The target is a bacterial sugar O-acetyltransferase.

Target sequence: MEINTKYHTQEELQVLFQRLTGRQAGEGFRLFPPFYTDFGKNITIGDHVFINSGCHFQDQGGIRIGDGALIGHNVVIATVNHDLDPANGRKNSYLPVKLGNHVWVGSNAVILPGVTVGEWAVIAAGAVVTRDVPPYTVVGGVPAKVIKTVEPERQ

Starting binder: SKELLDEALKVIESIEHKKARRALKIMYELFGIFMAENPTPDTIRDLRDFIQFLRFRKEDYDR

Predicted starting complex, target first:
């Protein structure tokens, strides 16, 4: 991928990412290479998304990232499961990952296929997220568990 | 890490766009709670990156 071949300005990275995904990158998009994806065309992002370096998006099942999301270093998003039951062979299942608006994914986190992360959730660094994360919730660990939930500011 | 949290808050409070400032303060509060409970080298790096993210959002909203 050209994104990873040399230094690019943020304006150049926006153009390259739009070519990779076939969609507008959104207002205020920021990307820090390297970035890896299996296809690219199944990635949809909102406005003001920030993706830090070393991320791997396995996008066959679809990846949607809401407005204002902050994705840390070396985050893996997986959307392909292999069926381990020998009677079913090695068939793939493709399950989407959806990150709500204003989600923060800590560095080195892994998000597994079919997970929905609610708005304003925080995924701690190094967490492996195996189940949906409610909004306004901090999760961490392997497998990720709820650490805290917070009431949003009233208004 | 307290110094980094103070810096992040200063950037947030400098944002003129009221809705953006409010939204980013919520994100700061959630991350601040997590950082206080789980300080690691990865979470410290994430906080530095959060400060950079906040500066980009300030540029976007105050333009």
């Amino acid at each position: 991928m050209e994104i990873n071949t040399k230094y690019h300005t943020q304006e150049e990275l926006q153009v390259l990412f739009q070519r990779l995904t076939g969609r507008q990158a959104g207002e205020g998009f920021r990307l820090f290479p390297p970035f890896y994806t299996d296809f690219g065309k199944n990635i949809t992002i909102g406005d003001h998304v920030f993706i830090n370096s070393g991320c791997h998006f396995q996008d066959q099942g679809g990846i949607r990232i809401g407005d204002g999301a902050l994705i840390g270093h070396n985050v893996v998003i997986a959307t392909v499961n292999h069926d381990l039951d020998p009677a079913n062979g090695r068939k793939n299942s493709y399950l989407p990952v959806k990150l709500g608006n204003h989600v923060w994914v800590g560095s080195n986190a892994v998000i597994l296929p079919g997970v929905t992360v609610g708005e304003w959730a925080v995924i701690a660094a190094g967490a492996v997220v195996t189940r949906d994360v409610p909004p306004y919730t901090v999760v961490g660990g392997v497998p990720a568990k709820v650490i805290k939930t917070v009431e949003p500011e009233r208004q | 890490s307290k110094e980094l949290l103070d810096e992040a808050l200063k950037v947030i409070e400098s944002i003129e766009h009221k809705k953006a400032r409010r939204a980013l303060k919520i994100m700061y509060e959630l991350f601040g709670i997590f950082m206080a409970e789980n300080p690691t080298p990865d979470t410290i790096r994430d906080l530095r990156d959060f400060i950079q993210f906040l500066r980009f959002r300030k540029e976007d909203y105050d333009r």

All structures and outcomes here are computed predictions, with nothing measured in the lab.

What phenylalanine 31 to tyrosine and arginine 57 to valine do to predicted binding is leave it as is. In the binder's second helix, Tyr31 keeps the old contact with target Trp104 and adds Val122. In the third helix, Val57 gives up the arginine's packing against target His48. The effects may cancel or may both be small, and the starting design remains the parent.

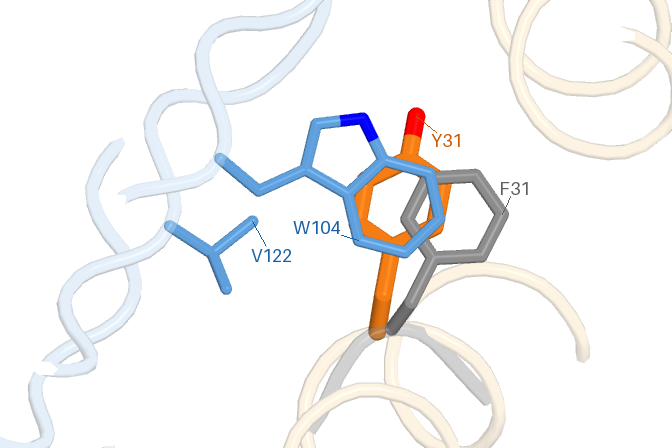
Phenylalanine 31 to tyrosine, with the old side chain gray, the new one orange, and target Trp104 and Val122 blue. The close-ups each come from a single predicted structure, whose polar contacts are dashed; a bond that most other predictions lack is treated as absent in the text.

With aspartate 46 to tyrosine in place, modelled binding falls. The parent's Asp46, in helix 3, lies against target Gly106 and Ser107 and hydrogen-bonds to the serine's backbone and side chain. The mutant cannot be placed reliably, but a bulky ring plausibly fits this loop poorly.

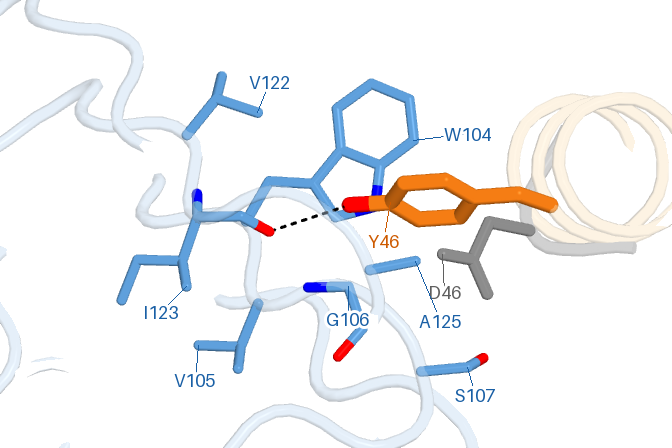
Aspartate 46 to tyrosine, with target residues including Trp104, Gly106 and Ser107.

Aspartate 60 to proline is expected to weaken binding. Late in helix 3, Asp60 forms a salt bridge with target Arg30 and both packs against and hydrogen-bonds to His48. No dependable pose emerges for the mutant. Proline removes the charge and may also distort the helix.

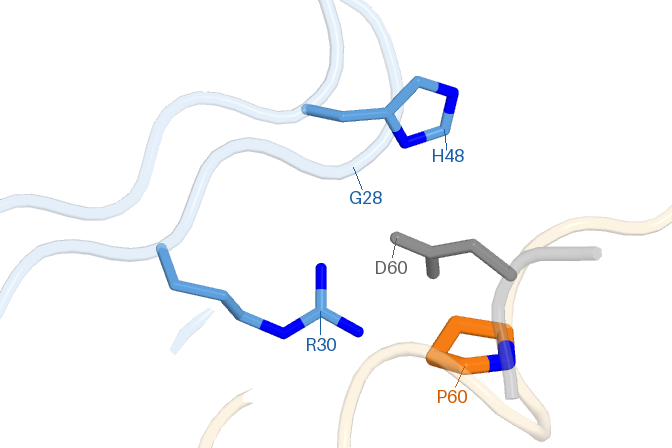
Aspartate 60 to proline, laid onto the parent's pose beside target Arg30 and His48.

Phenylalanine 34 to tryptophan with phenylalanine 53 to isoleucine probably leaves the binder holding on just as tightly, by prediction. In helix 2, Trp34 keeps target Ala124 and Val138 while trading Ile147 for Val122 and Ala125. In helix 3, Ile53 still meets target Phe50 and Leu70. Both patches seem to accept other hydrophobic shapes.

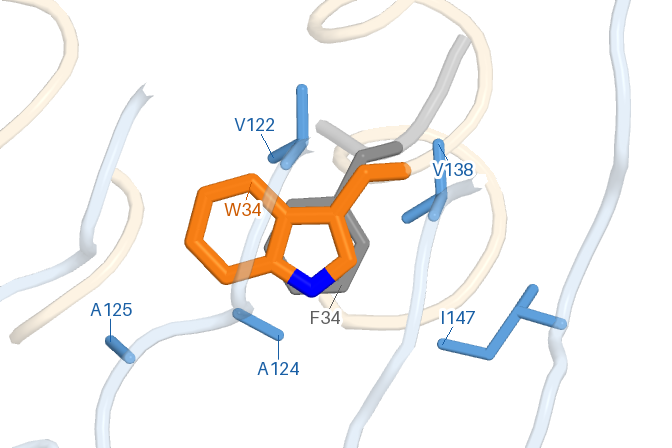
Phenylalanine 34 to tryptophan among target Val122, Ala124, Ala125, Val138 and Ile147.

The computed effect of glutamate 37 to alanine plus arginine 45 to valine is to leave binding about the same. Position 37, in helix 2, only grazes target Ile147 either way. In helix 3, Val45 loses most of the arginine's contact with target His73, and binder Asp42 loses its hydrogen bond to target Asn108. New packing elsewhere, including binder Ile33 on target Val150, may compensate.

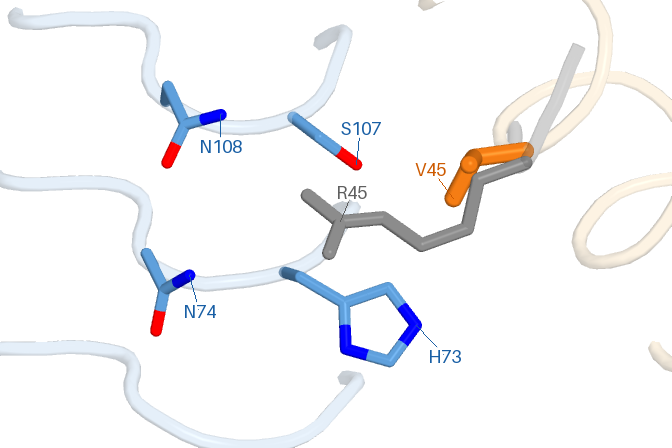
Arginine 45 to valine near target His73, Ser107 and Asn108.

With the binder's phenylalanine 50 changed to tyrosine, predicted binding stays level. Either ring reaches from helix 3 to target Leu70 and Trp104, so the hydroxyl appears to add little to that hydrophobic contact.

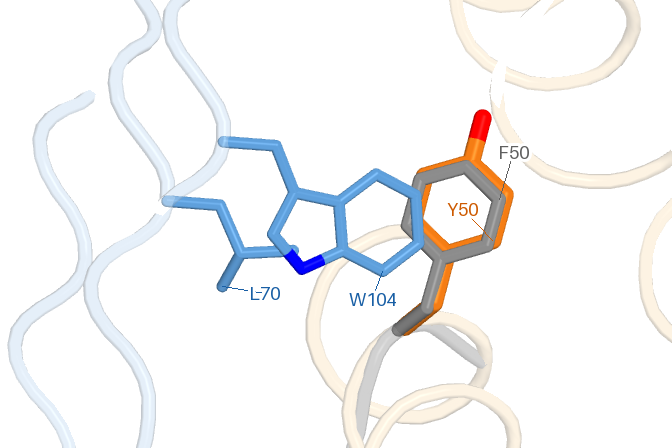
Phenylalanine 50 to tyrosine beside target Leu70 and Trp104.

Asparagine 38 to tyrosine is expected to leave binding as is. This binder loop position goes from having no lasting partner to touching target Ala124, Gly140 and Ile147, while target Trp104 exchanges binder Met27 for Phe34. The extra contact brings no evident benefit, and the starting design is still the parent.

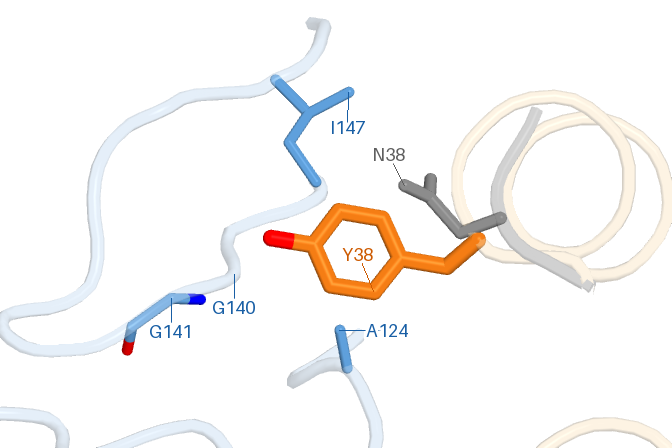
Asparagine 38 to tyrosine near target Ala124, Gly140 and Ile147.

Alanine 23 to aspartate probably leaves the binder gripping far more tightly, according to the model. Ala23, in helix 2, rests on target Trp120. Aspartate keeps that contact and reaches His102, and binder Ile33 picks up target Val150. A carboxylate may suit the polar ring nitrogens of histidine and tryptophan, although only packing is seen here. This mutant becomes the parent.

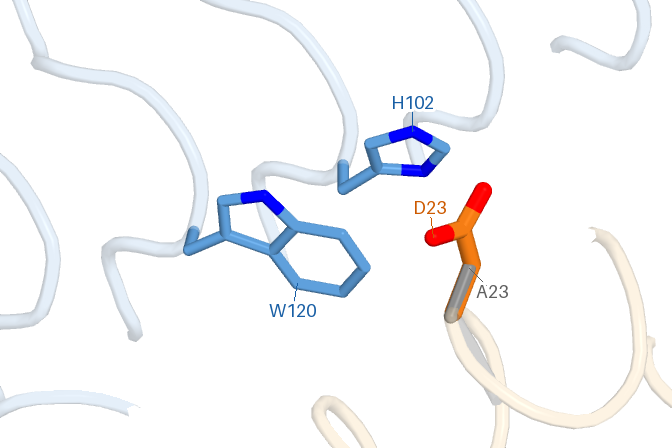
Alanine 23 to aspartate beside target His102 and Trp120.

What glutamate 37 to aspartate does to modelled binding is leave it unchanged. The shorter side chain loses a glancing touch on target Ile147, and binder Ile33 slips off target Val150. Position 37 looks peripheral, and the glutamate stays.

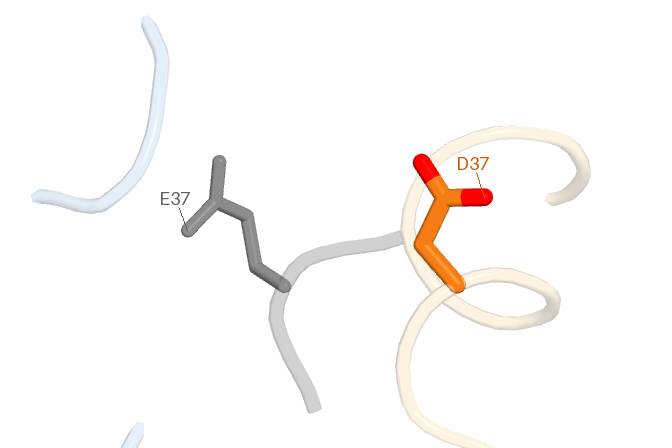
Glutamate 37 to aspartate, with the parent laid onto the mutant's pose and no target residue near enough to draw.

With phenylalanine 31 to glycine in place, predicted binding rises sharply. The phenylalanine lay against target Trp104, whereas glycine hardly reaches it or Val122. Binder Met35 replaces Met27 on that tryptophan, binder Leu30 gains target Tyr136, and binder Ile33 leaves target Lys148 and Val150. Removing the ring may let helix 2 settle more comfortably, outweighing glycine's usual cost in a helix. Gly31 joins Asp23 in the parent.

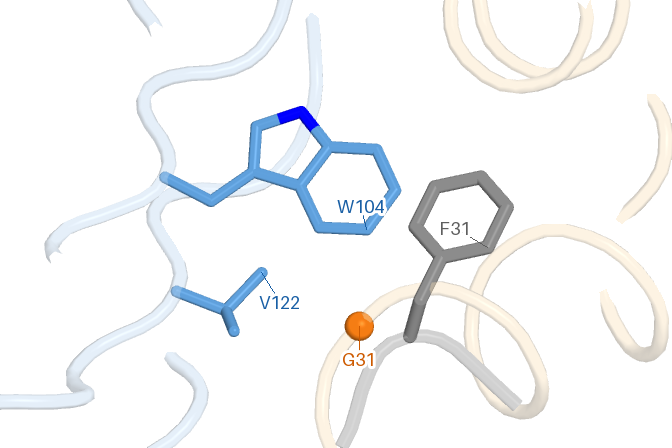
Phenylalanine 31 to glycine opposite target Trp104 and Val122.

Glycine 31 to tryptophan is expected to weaken binding greatly. The indole presses on target Trp104 and Val122, which glycine only brushed. Binder Met27 returns to Trp104 in place of Met35, and binder Leu30 loses target Tyr136. This reversal suggests that a ring here makes its own contacts at its neighbours' expense.

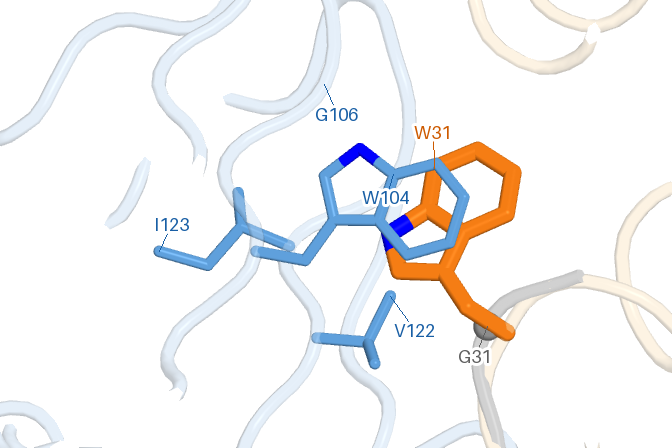
Glycine 31 to tryptophan, with target residues including Trp104 and Val122.

Leucine 30 to proline probably leaves the binder far more loosely attached, the prediction says. Leu30 sits against target Tyr136 and Val150, and the mutant's placement is uncertain. Proline lacks a backbone amide hydrogen, so it likely disrupts helix 2 besides removing a hydrophobic anchor.

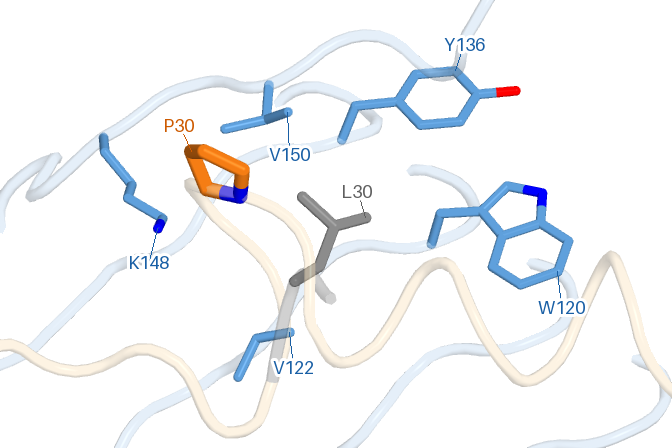
Leucine 30 to proline, laid onto the parent's pose near target Val122, Tyr136 and Val150.

What methionine 27 to leucine does to computed binding is weaken it. This helix 2 side chain moves from target His102 to Trp104 and Trp120, and binder Asp23 loses His102 too. Flexible, unbranched methionine may be better at keeping the histidine engaged, and it is retained.

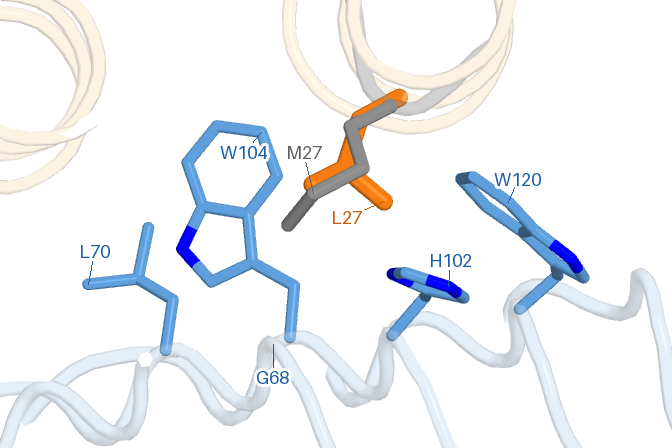
Methionine 27 to leucine among target His102, Trp104 and Trp120.

With aspartate 49 to glutamine and phenylalanine 50 to lysine in the binder, predicted binding falls steeply. In the parent's helix 3, Asp49 hydrogen-bonds to target Asn52 and His73, and its neighbour covers target Leu70 and Trp104. The mutant has no trustworthy pose. Disturbed hydrogen bonds or a charge on a hydrophobic patch could be responsible, and the pair does not separate them.

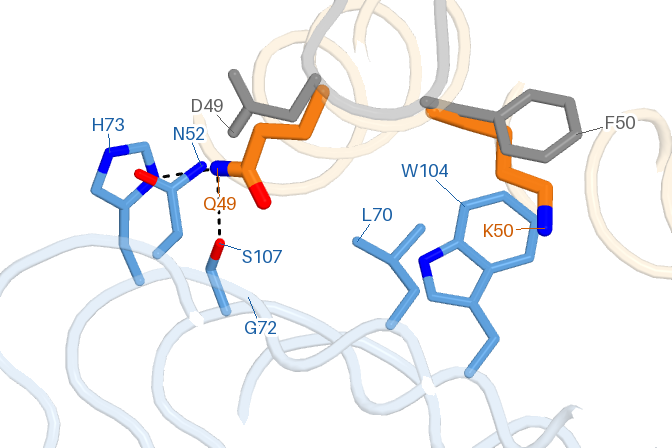
Aspartate 49 to glutamine and phenylalanine 50 to lysine near target Asn52, Leu70, His73 and Trp104.

Leucine 30 to isoleucine with arginine 57 to glutamine is expected to improve binding. Ile30 keeps target Tyr136 and Val150 and adds Val122. Gln57 swaps the arginine's packing on target His48 for a hydrogen bond to its backbone, while binder Asp60 lets go of that histidine. Either fuller packing or the new bond could explain the gain, and both mutations enter the parent.

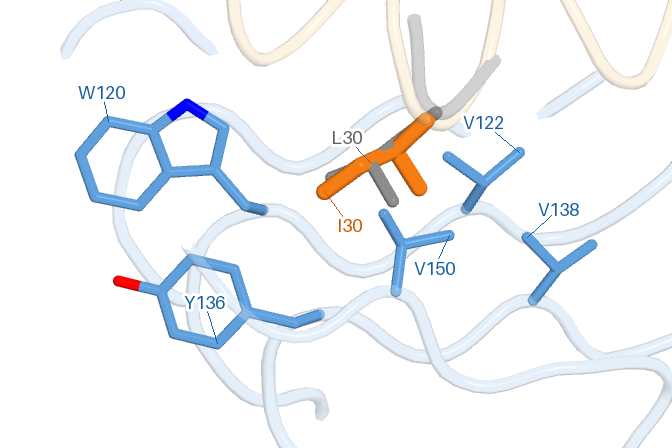
Leucine 30 to isoleucine among target Val122, Tyr136 and Val150.

Aspartate 23 to tyrosine with isoleucine 30 to phenylalanine probably leaves modelled binding much less tight. Tyr23 still touches target His102 and Trp120, but the backbone hydrogen bond that Asp23 makes to Trp120 in this parent is gone. Phe30 trades target Val122 for Trp120. Two larger rings may crowd that tryptophan, though neither can be blamed alone.

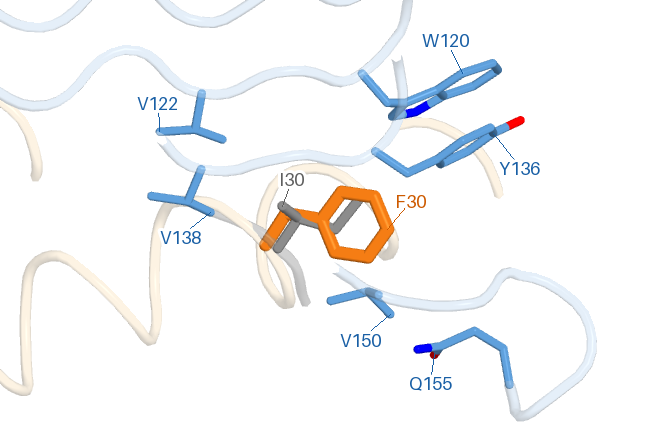
Isoleucine 30 to phenylalanine near target Trp120, Val122, Tyr136 and Val150.

The predicted effect of aspartate 49 to proline is to weaken binding. Proline only skims target Asn52 and His73, where aspartate made hydrogen bonds. Binder Arg45 also loses His73, and binder Asp23 its backbone bond to target Trp120. Lost polar contacts and strain in helix 3 are both plausible causes.

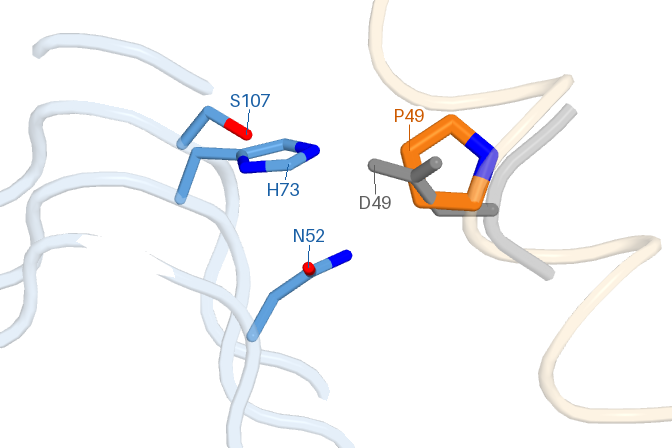
Aspartate 49 to proline beside target Asn52, His73 and Ser107.

The best design overall carries alanine 23 to aspartate, leucine 30 to isoleucine, phenylalanine 31 to glycine and arginine 57 to glutamine. It is predicted to bind far better than the start, with a confidently modelled interface.

Final binder: SKELLDEALKVIESIEHKKARRDLKIMYEIGGIFMAENPTPDTIRDLRDFIQFLRFQKEDYDR

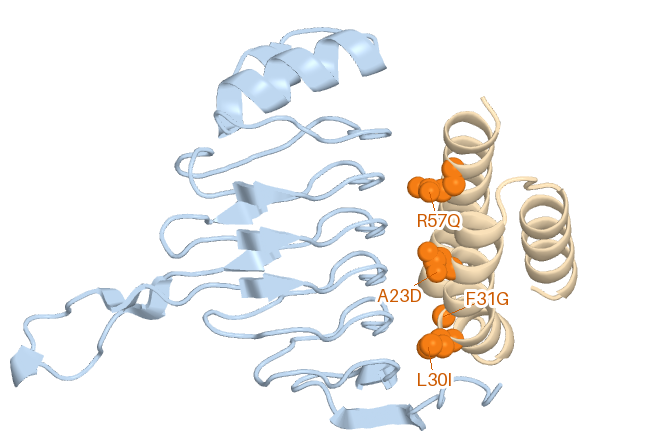
The final complex, with the target pale blue, the binder pale orange and side chains that differ from the start as orange spheres.

On binder helix 2, the predictions favor aspartate at 23 against target His102 and Trp120, with methionine at 27 also reaching the histidine. They favor an aliphatic residue at 30 for target Val122, Tyr136 and Val150, and an aromatic at 34 over target Ala124 and Val138. Position 31 does best as glycine, apparently making room for binder Met35 to meet target Trp104.

On helix 3, they favor aspartates at 46 and 49 for hydrogen bonds to target Ser107, Asn52 and His73. An aromatic at 50 and a hydrophobic residue at 53 cover target Leu70, Trp104 and Phe50, and aspartate at 60 pairs with target Arg30. Glutamine at 57, bonded to the backbone of target His48, is favored at least alongside binder Ile30.

The predictions argue against proline in these helices, rings at 31 or 46, and leucine at 27. They also disfavor Tyr23 paired with Phe30, and Gln49 paired with Lys50, in the binder. Extra contact alone, as at binder position 38, brings no predicted gain.